# Reading a minibinder interface, edit by edit

The starting design was a helical minibinder of 92 residues, set against a DUF3298 domain-containing protein from Xanthomonadaceae.

Target sequence: MWLPGRGEMLTAERLVPSAEGWQVVARQVAEQLAASAQVRAIDGALSPQERKSLLDSALRMIDEGTGPDPANFAQFEPVPAPDGRIAALRFVFPPYQVGPYADGVQYAQVPAATLLPYVAGEYQALFVQ

Starting design: NNLSKEEKKIYKDFAEKLYKIIKDVLEGKGPTLDEGLAEALKVYEDFVKKYPGFKNLAEGHKHTIEVAQKRKDPDLLILYHLELKRLIHYLN

Predicted structure:
């Protein structure tokens, strides 16, 4: 994420320097992506057994693509509050990380309140408090 | 996409060829994973050569096949063959 006011590229590791923080982020992201996969599995072109197979495979890809390693969350962007501070981070998942090409780029948001306990001190002022 | 009736038939035939290849790999009915993905890539290459106007619409298939060749991920193949079944359904 580019920080124009600081003239710097902010990486996931520098923003959240703790393993505990990434476990919290990964859990919330995986839950959002899983909910989306459940909705997409509702498809009249597929039998009930095929819908279950699609969902099971999608959930396994989500689990593999959202392990609590900051490398899995390298692409993110700010969701601004009206005052210009960060209200949430929107994580960006390219095709094949958490689903097939046809699902396109996928997204999940983590609110500032969830992130702040794990955000490095020098970056906490960027977020809504 | 606003495909004509003829364009839908052309694209559906392509998708059906891919579907059979990937399904046969997943069911263990002849081709190995490597053999099936090489055949699928050949089907893609022949298709865009014959129908250059479909290249942009079909490029996702090339990308999926190439990623599958590299990762050999069974969940990717399961998802892809079900996506092909969905595509065939909607190209009636």
């Amino acid at each position: 994420m580019w920080l124009p006011g600081r003239g710097e590229m902010l990486t996931a590791e520098r923003l959240v320097p703790s393993a505990e923080g990434w476990q919290v982020v990964a859990r919330q992201v995986a839950e959002q992506l899983a909910a989306s996969a459940q909705v997409r599995a509702i498809d009249g072109a597929l039998s009930p057994q095929e819908r279950k197979s699609l969902l099971d495979s999608a959930l396994r890809m989500i689990d593999e693509g959202t392990g609590p390693d900051p490398a899995n969350f390298a692409q993110f962007e700010p969701v601004p509050a009206p005052d210009g501070r960060i209200a949430a981070l929107r994580f960006v998942f390219p095709p094949y990380q958490v689903g097939p090409y046809a699902d396109g780029v996928q997204y999940a948001q983590v609110p500032a309140a969830t992130l702040l306990p794990y955000v490095a001190g020098e970056y906490q002022a960027l977020f809504v408090q | 996409n606003n495909l004509s009736k003829e364009e839908k038939k052309i694209y559906k035939d392509f998708a059906e060829k891919l579907y059979k290849i990937i399904k046969d790999v997943l069911e263990g009915k002849g081709p190995t994973l490597d053999e099936g993905l090489a055949e699928a890539l050949k089907v893609y290459e022949d298709f865009v050569k014959k129908y250059p106007g479909f290249k942009n619409l079909a490029e996702g298939h090339k990308h999926t096949i190439e990623v599958a060749q590299k990762r050999k991920d069974p969940d990717l193949l399961i998802l892809y063959h079900l996506e092909l079944k969905r595509l065939i359904h909607y190209l009636n």

The binder's helix 4 lay along a target helix, placing Leu79 and Leu82 against target Leu54 and its neighbours. On either side, binder Asp75, Lys85 and Arg86 formed salt bridges with target Arg60, Glu50 and Asp43, respectively. The binder's helix 3 met target Tyr96, a loop residue, through His63, Thr64, Val67 and Arg71.

All structures and binding effects here were computed, so none should be taken as an experimental result. Each variant was made by editing the current lead, the best binder up to that point, and was then compared with it.

## 1. p.Ile78Met and p.Leu82Val

In helix 4, Ile78 rested on target Ser57, and Leu82 on target Glu50, Ser53 and Leu54. The bottom line on this pair was poorer predicted binding. The variant could not be placed reliably on the target. Valine may have been too short, or methionine too flexible, but the two effects could not be separated.

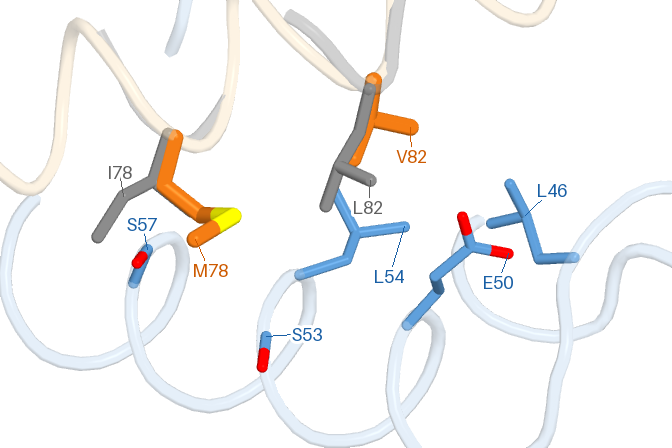
p.Ile78Met and p.Leu82Val near target Leu46, Glu50, Ser53, Leu54 and Ser57, with old side chains gray, new ones orange and target residues blue. The close-ups each come from a single predicted structure, whose polar contacts are dashed; the description keeps to bonds found in a majority of the models.

## 2. p.Lys85Tyr

Lys85, in helix 4, lay against target Leu46 and formed a salt bridge with target Glu50. The variant's predicted affinity was far lower than the current lead's. No dependable binding arrangement emerged, plausibly because tyrosine offered the glutamate no positive charge.

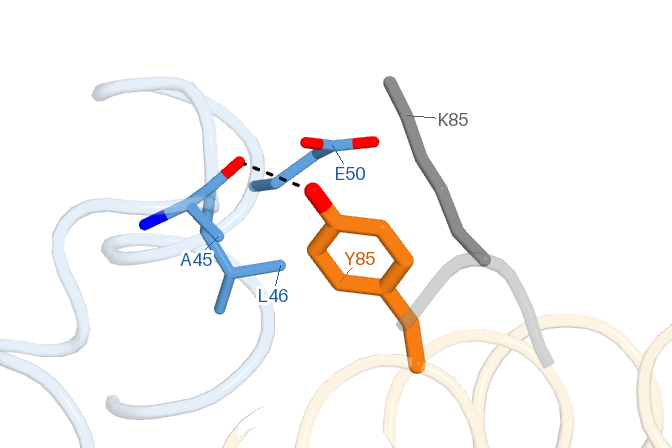
p.Lys85Tyr beside target Ala45, Leu46 and Glu50.

## 3. p.Arg71Trp

Arg71 reached from helix 3 to hydrogen-bond with the backbone of target Tyr96. The computed outcome for target engagement was a large loss. The complex became uncertain. Tryptophan can donate a hydrogen bond, but its rigid ring probably could not reproduce arginine's reach.

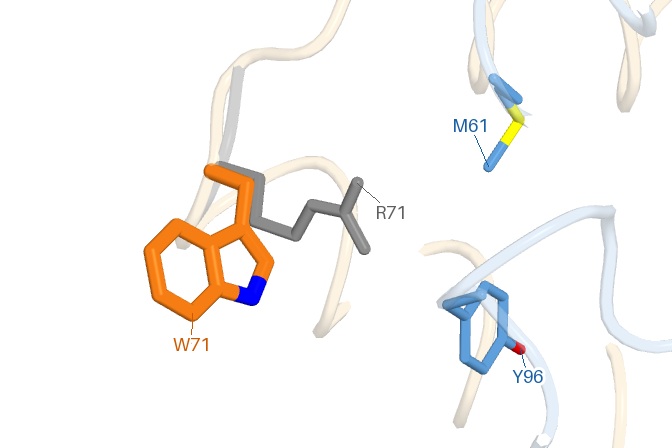
p.Arg71Trp, overlaid on the earlier pose, near target Met61 and Tyr96.

## 4. p.Lys85Glu

This edit reversed the charge of Lys85, the partner of target Glu50 and Leu46. Predicted binding came out much poorer. No trustworthy pose was found, as might be expected when a salt bridge gives way to two facing carboxylates.

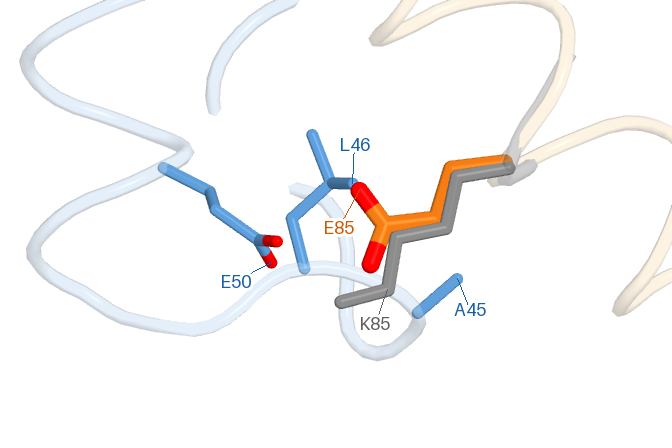
p.Lys85Glu, overlaid on the earlier pose, near target Ala45, Leu46 and Glu50.

## 5. p.Ala68Leu

Ala68, in helix 3, had no consistent contact with the target. The variant's modelled affinity was far higher, and it became the current lead.

Leu68 made no steady contact either. However, binder Leu76 now lay against target Met61, and binder Glu83 was no longer close to the like-charged target Asp103. The larger side chain may have improved packing within the binder and so settled its binding face, although the contacts did not establish this.

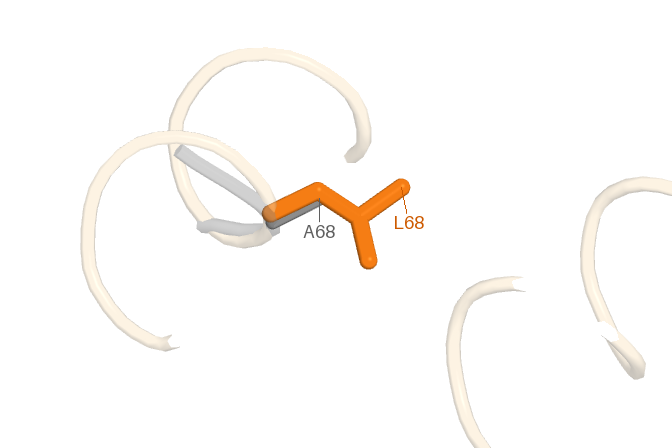
p.Ala68Leu, with no target residue close enough to be drawn.

## 6. p.Glu83His

Glu83, in helix 4, rested against target Ala102. For predicted engagement, the outcome was a large loss. The variant had no well-defined placement. A ring may have fitted poorly beside this part of the target, but the old contact did little to explain so steep a fall.

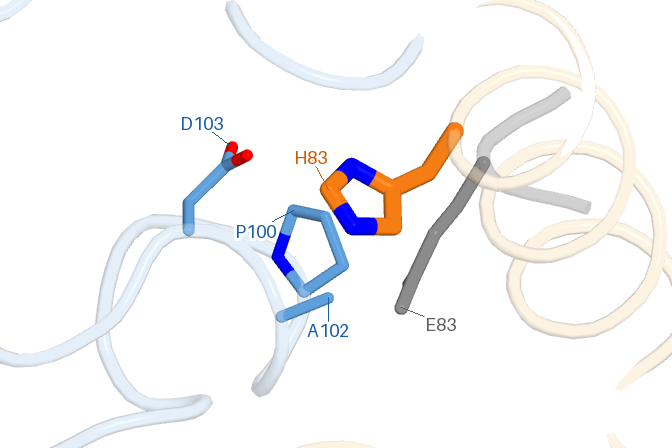
p.Glu83His near target Pro100, Ala102 and Asp103.

## 7. p.Asp73Ala

Asp73, in the loop between helices 3 and 4, sat near the like-charged target Glu64. Predicted binding was essentially unaffected, and the edit was not kept. Ala73 made no lasting target contact, while binder His63 gained one with target Tyr101. The repulsion may have been weak, as it often is between water-exposed charges.

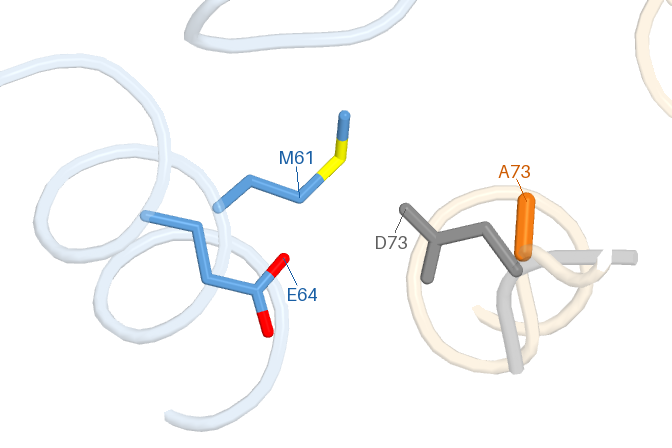
p.Asp73Ala near target Met61 and Glu64.

## 8. p.Arg71Leu

Here leucine replaced the arginine that bonded to the backbone of target Tyr96. Compared with the current lead, the variant had far lower predicted affinity. Its position on the target was unresolved. Leucine's side chain cannot donate a hydrogen bond, which likely cost helix 3 an anchor.

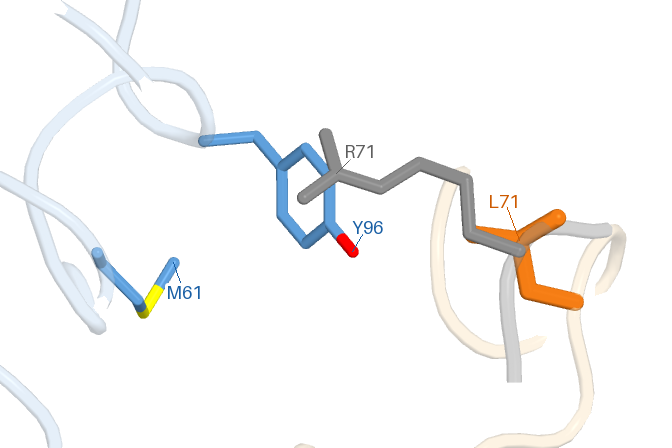
p.Arg71Leu near target Met61 and Tyr96.

## 9. p.Leu79Ala

Leu79, in helix 4, nestled among target Leu54, Ser57, Ala58, Met61 and Pro100. The result was a large loss of modelled engagement. No reliable complex was obtained. Alanine's lone methyl group presumably left this mostly nonpolar pocket unfilled.

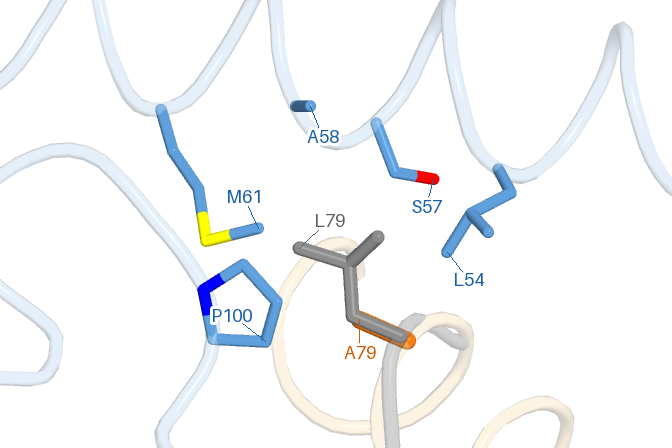
p.Leu79Ala among target Leu54, Ser57, Ala58, Met61 and Pro100.

## 10. p.Leu82Phe

Leu82 lay across target Glu50, Ser53 and Leu54. The bottom line was improved predicted binding, and the edit joined p.Ala68Leu in the current lead. Phe82 kept those contacts and also reached target Leu46. Its broad ring probably covered more of the nonpolar surface between the two target leucines.

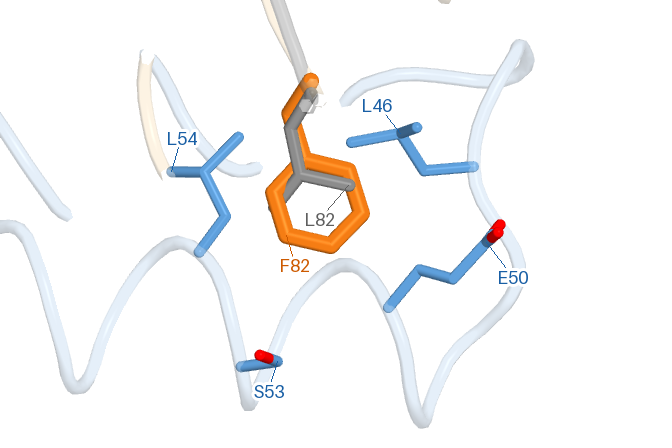
p.Leu82Phe against target Leu46, Glu50, Ser53 and Leu54.

## 11. p.Gly60Phe

Gly60, in helix 3, only grazed target Tyr96 and Tyr101. The variant's affinity was predicted to be lower than the current lead's.

Phe60 leaned on target Tyr101, while binder Glu83 gained contact with target Pro100 and a hydrogen bond to the backbone of target Ala102. These additions did not explain the decline; perhaps accommodating the ring carried a cost of its own.

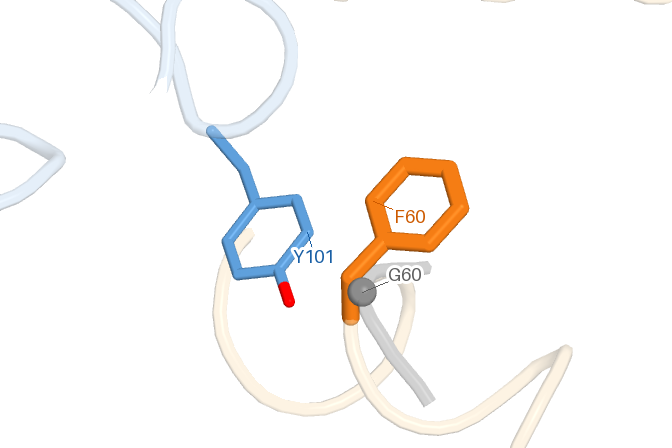
p.Gly60Phe beside target Tyr101.

## 12. p.Leu79Arg

In the current lead, Leu79 touched target Leu54, Ser57, Ala58 and Pro100. Computed engagement suffered a large loss. The variant could not be docked with confidence. Arginine would have brought a long, charged group into a site apparently suited to a compact hydrocarbon.

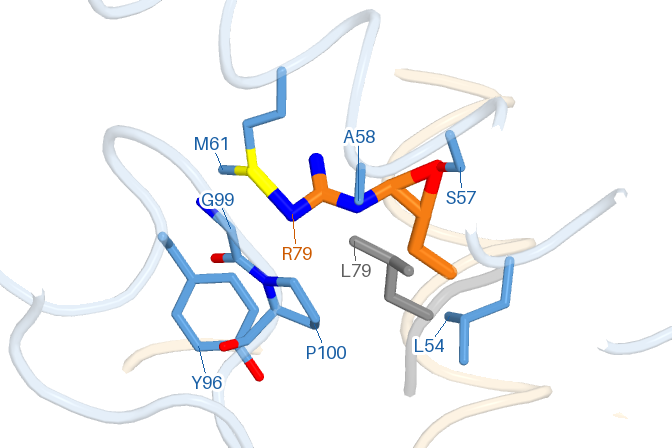
p.Leu79Arg near target Leu54, Ser57, Ala58, Met61, Tyr96 and Pro100.

## 13. p.Arg71Asn

Asparagine took the place of Arg71, the hydrogen-bond donor to the backbone of target Tyr96. Predicted binding was poorer. Asn71 held no steady target contact. Although its amide could donate a hydrogen bond, the side chain was probably too short to span the gap.

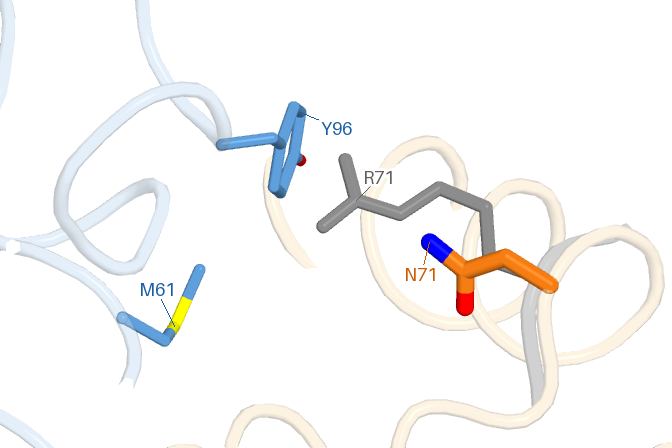
p.Arg71Asn near target Met61 and Tyr96.

## 14. p.Asn56Lys and p.His63Thr

Both positions were in helix 3. Asn56 had no regular target contact, and His63 by now only brushed target Tyr96 and Tyr101. The variant's modelled affinity was higher, and both edits were carried into the current lead.

Thr63 settled against target Tyr96, whereas Lys56 made no steady contact. The compact threonine may have fitted the ring better, and lysine may have favored the helix, but neither edit was tested alone.

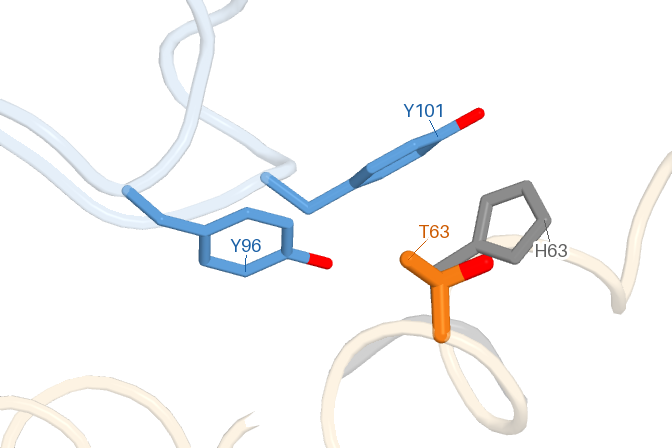
p.His63Thr near target Tyr96 and Tyr101.

## 15. p.Arg71Ser and p.Ile78Val

Arg71 bonded to the backbone of target Tyr96, and Ile78 lay on target Ser57. The outcome for predicted engagement was a large loss.

Neither shorter side chain kept a steady target contact. The binder shifted position, and its Tyr90 lost a hydrogen bond and packing with target Asp43. Removing arginine was a likely contributor, given the other variants at that position, but valine's share was unknown.

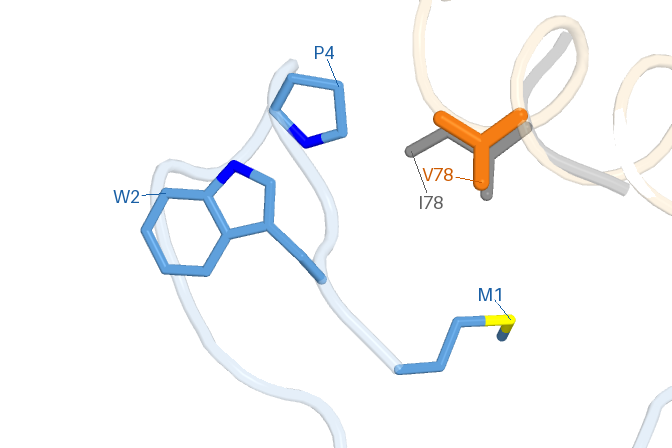
p.Ile78Val, with the old binder overlaid on the new pose, near target Met1, Trp2 and Pro4.

## 16. p.Phe82Asn

Phe82 covered target Leu46, Glu50, Ser53 and Leu54. The bottom line was much poorer computed binding. No convincing pose remained. A small polar amide was presumably ill suited to covering the target leucines, consistent with the earlier gain from a larger nonpolar group.

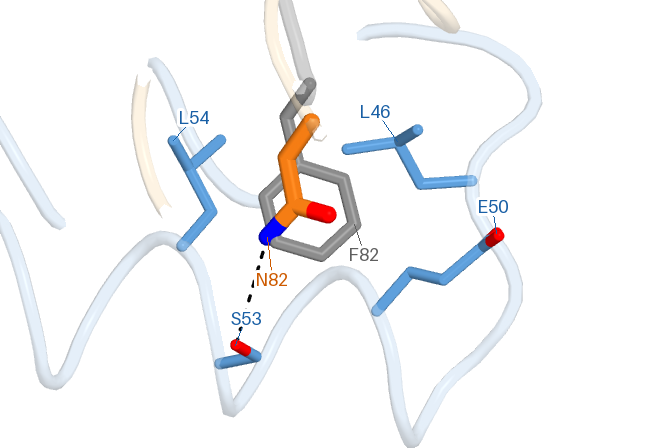
p.Phe82Asn near target Leu46, Glu50, Ser53 and Leu54.

## 17. p.Arg86His

Arg86, in helix 4, lay against target Leu46 and Asp43 and formed a salt bridge with the latter. Predicted affinity fell below that of the current lead.

His86 hydrogen-bonded to target Asp43, but the salt bridge and packing disappeared, as did binder Tyr90's contacts with that aspartate. Shorter and mostly uncharged, histidine seemed only a partial substitute.

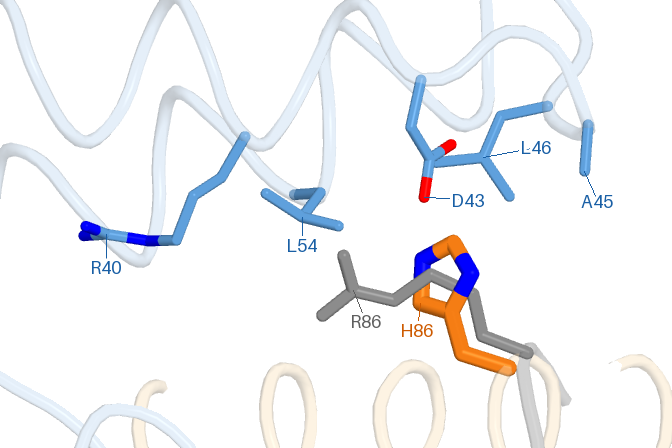
p.Arg86His near target Arg40, Asp43, Ala45, Leu46 and Leu54.

## 18. p.Lys85Arg

This edit preserved the charge of Lys85, which touched target Leu46 and both packed and paired with target Glu50. The modelled outcome for engagement was a loss.

Arg85 retained the salt bridge and the leucine contact but no longer packed against target Glu50, and binder Tyr90 let go of target Asp43. Shape therefore seemed to matter as well as charge.

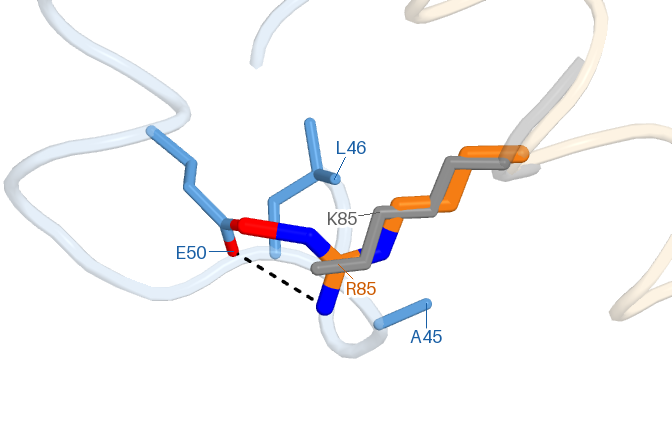
p.Lys85Arg beside target Ala45, Leu46 and Glu50.

## 19. p.Asp75Thr and p.Glu83Arg

In helix 4, Asp75 hydrogen-bonded to target Ser57 and formed a salt bridge with target Arg60, despite sitting near target Glu64. Glu83 touched target Ala102. Together, the edits gave much poorer predicted binding. The pose was too uncertain to interpret. Threonine could not supply the salt bridge and arginine may have crowded the surface, but either could have been responsible.

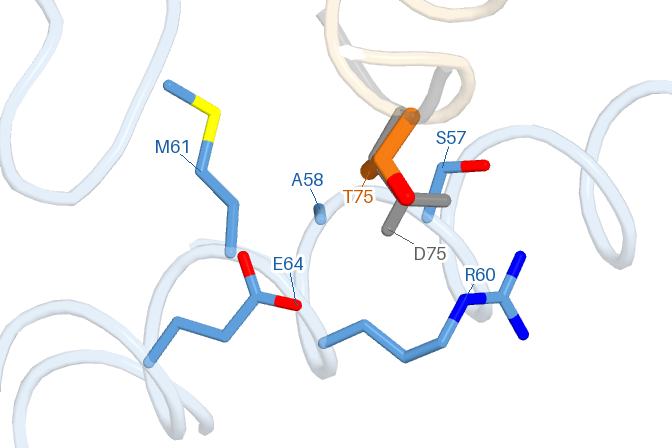
p.Asp75Thr, overlaid on the earlier pose, near target Ser57, Ala58, Arg60, Met61 and Glu64.

## The final design

The best design overall was variant 14, carrying p.Asn56Lys, p.His63Thr, p.Ala68Leu and p.Leu82Phe. Its predicted binding was far better than the starting design's, and its interface was modelled with confidence.

Final sequence: NNLSKEEKKIYKDFAEKLYKIIKDVLEGKGPTLDEGLAEALKVYEDFVKKYPGFKKLAEGHKTTIEVLQKRKDPDLLILYHFELKRLIHYLN

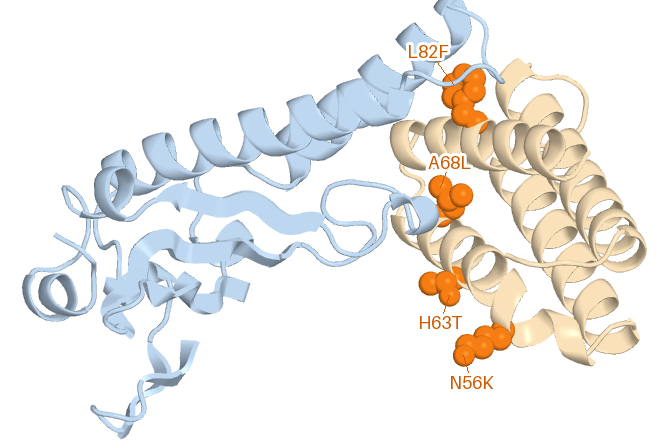
The whole final complex, with the target pale blue, the binder pale orange and side chains that differ from the start as orange spheres.

## What this target wants from a binder

The predictions favored a nonpolar centre on helix 4: leucine at binder position 79, in the pocket around target Leu54, Ala58 and Pro100, and phenylalanine at 82, reaching target Leu46. Around it, they favored binder Lys85 opposite target Glu50 and binder Arg86 opposite target Asp43, with even positively charged arginine falling short at 85. Binder Asp75 paired with target Arg60, and binder Tyr90 bonded to target Asp43, though neither was edited alone.

On helix 3, the predictions favored the long donor Arg71 for the backbone of target Tyr96, a residue also met by binder Thr63, Thr64 and Val67. Leucine at binder position 68 brought the largest predicted gain without steadily touching the target.

They argued against a small or charged residue at binder position 79, a small polar one at 82, phenylalanine at 60, histidine at 83, and every replacement tried at 71, 85 and 86. Neither removing the like charge at 73 nor adding contacts through position 60 was enough to improve predicted binding.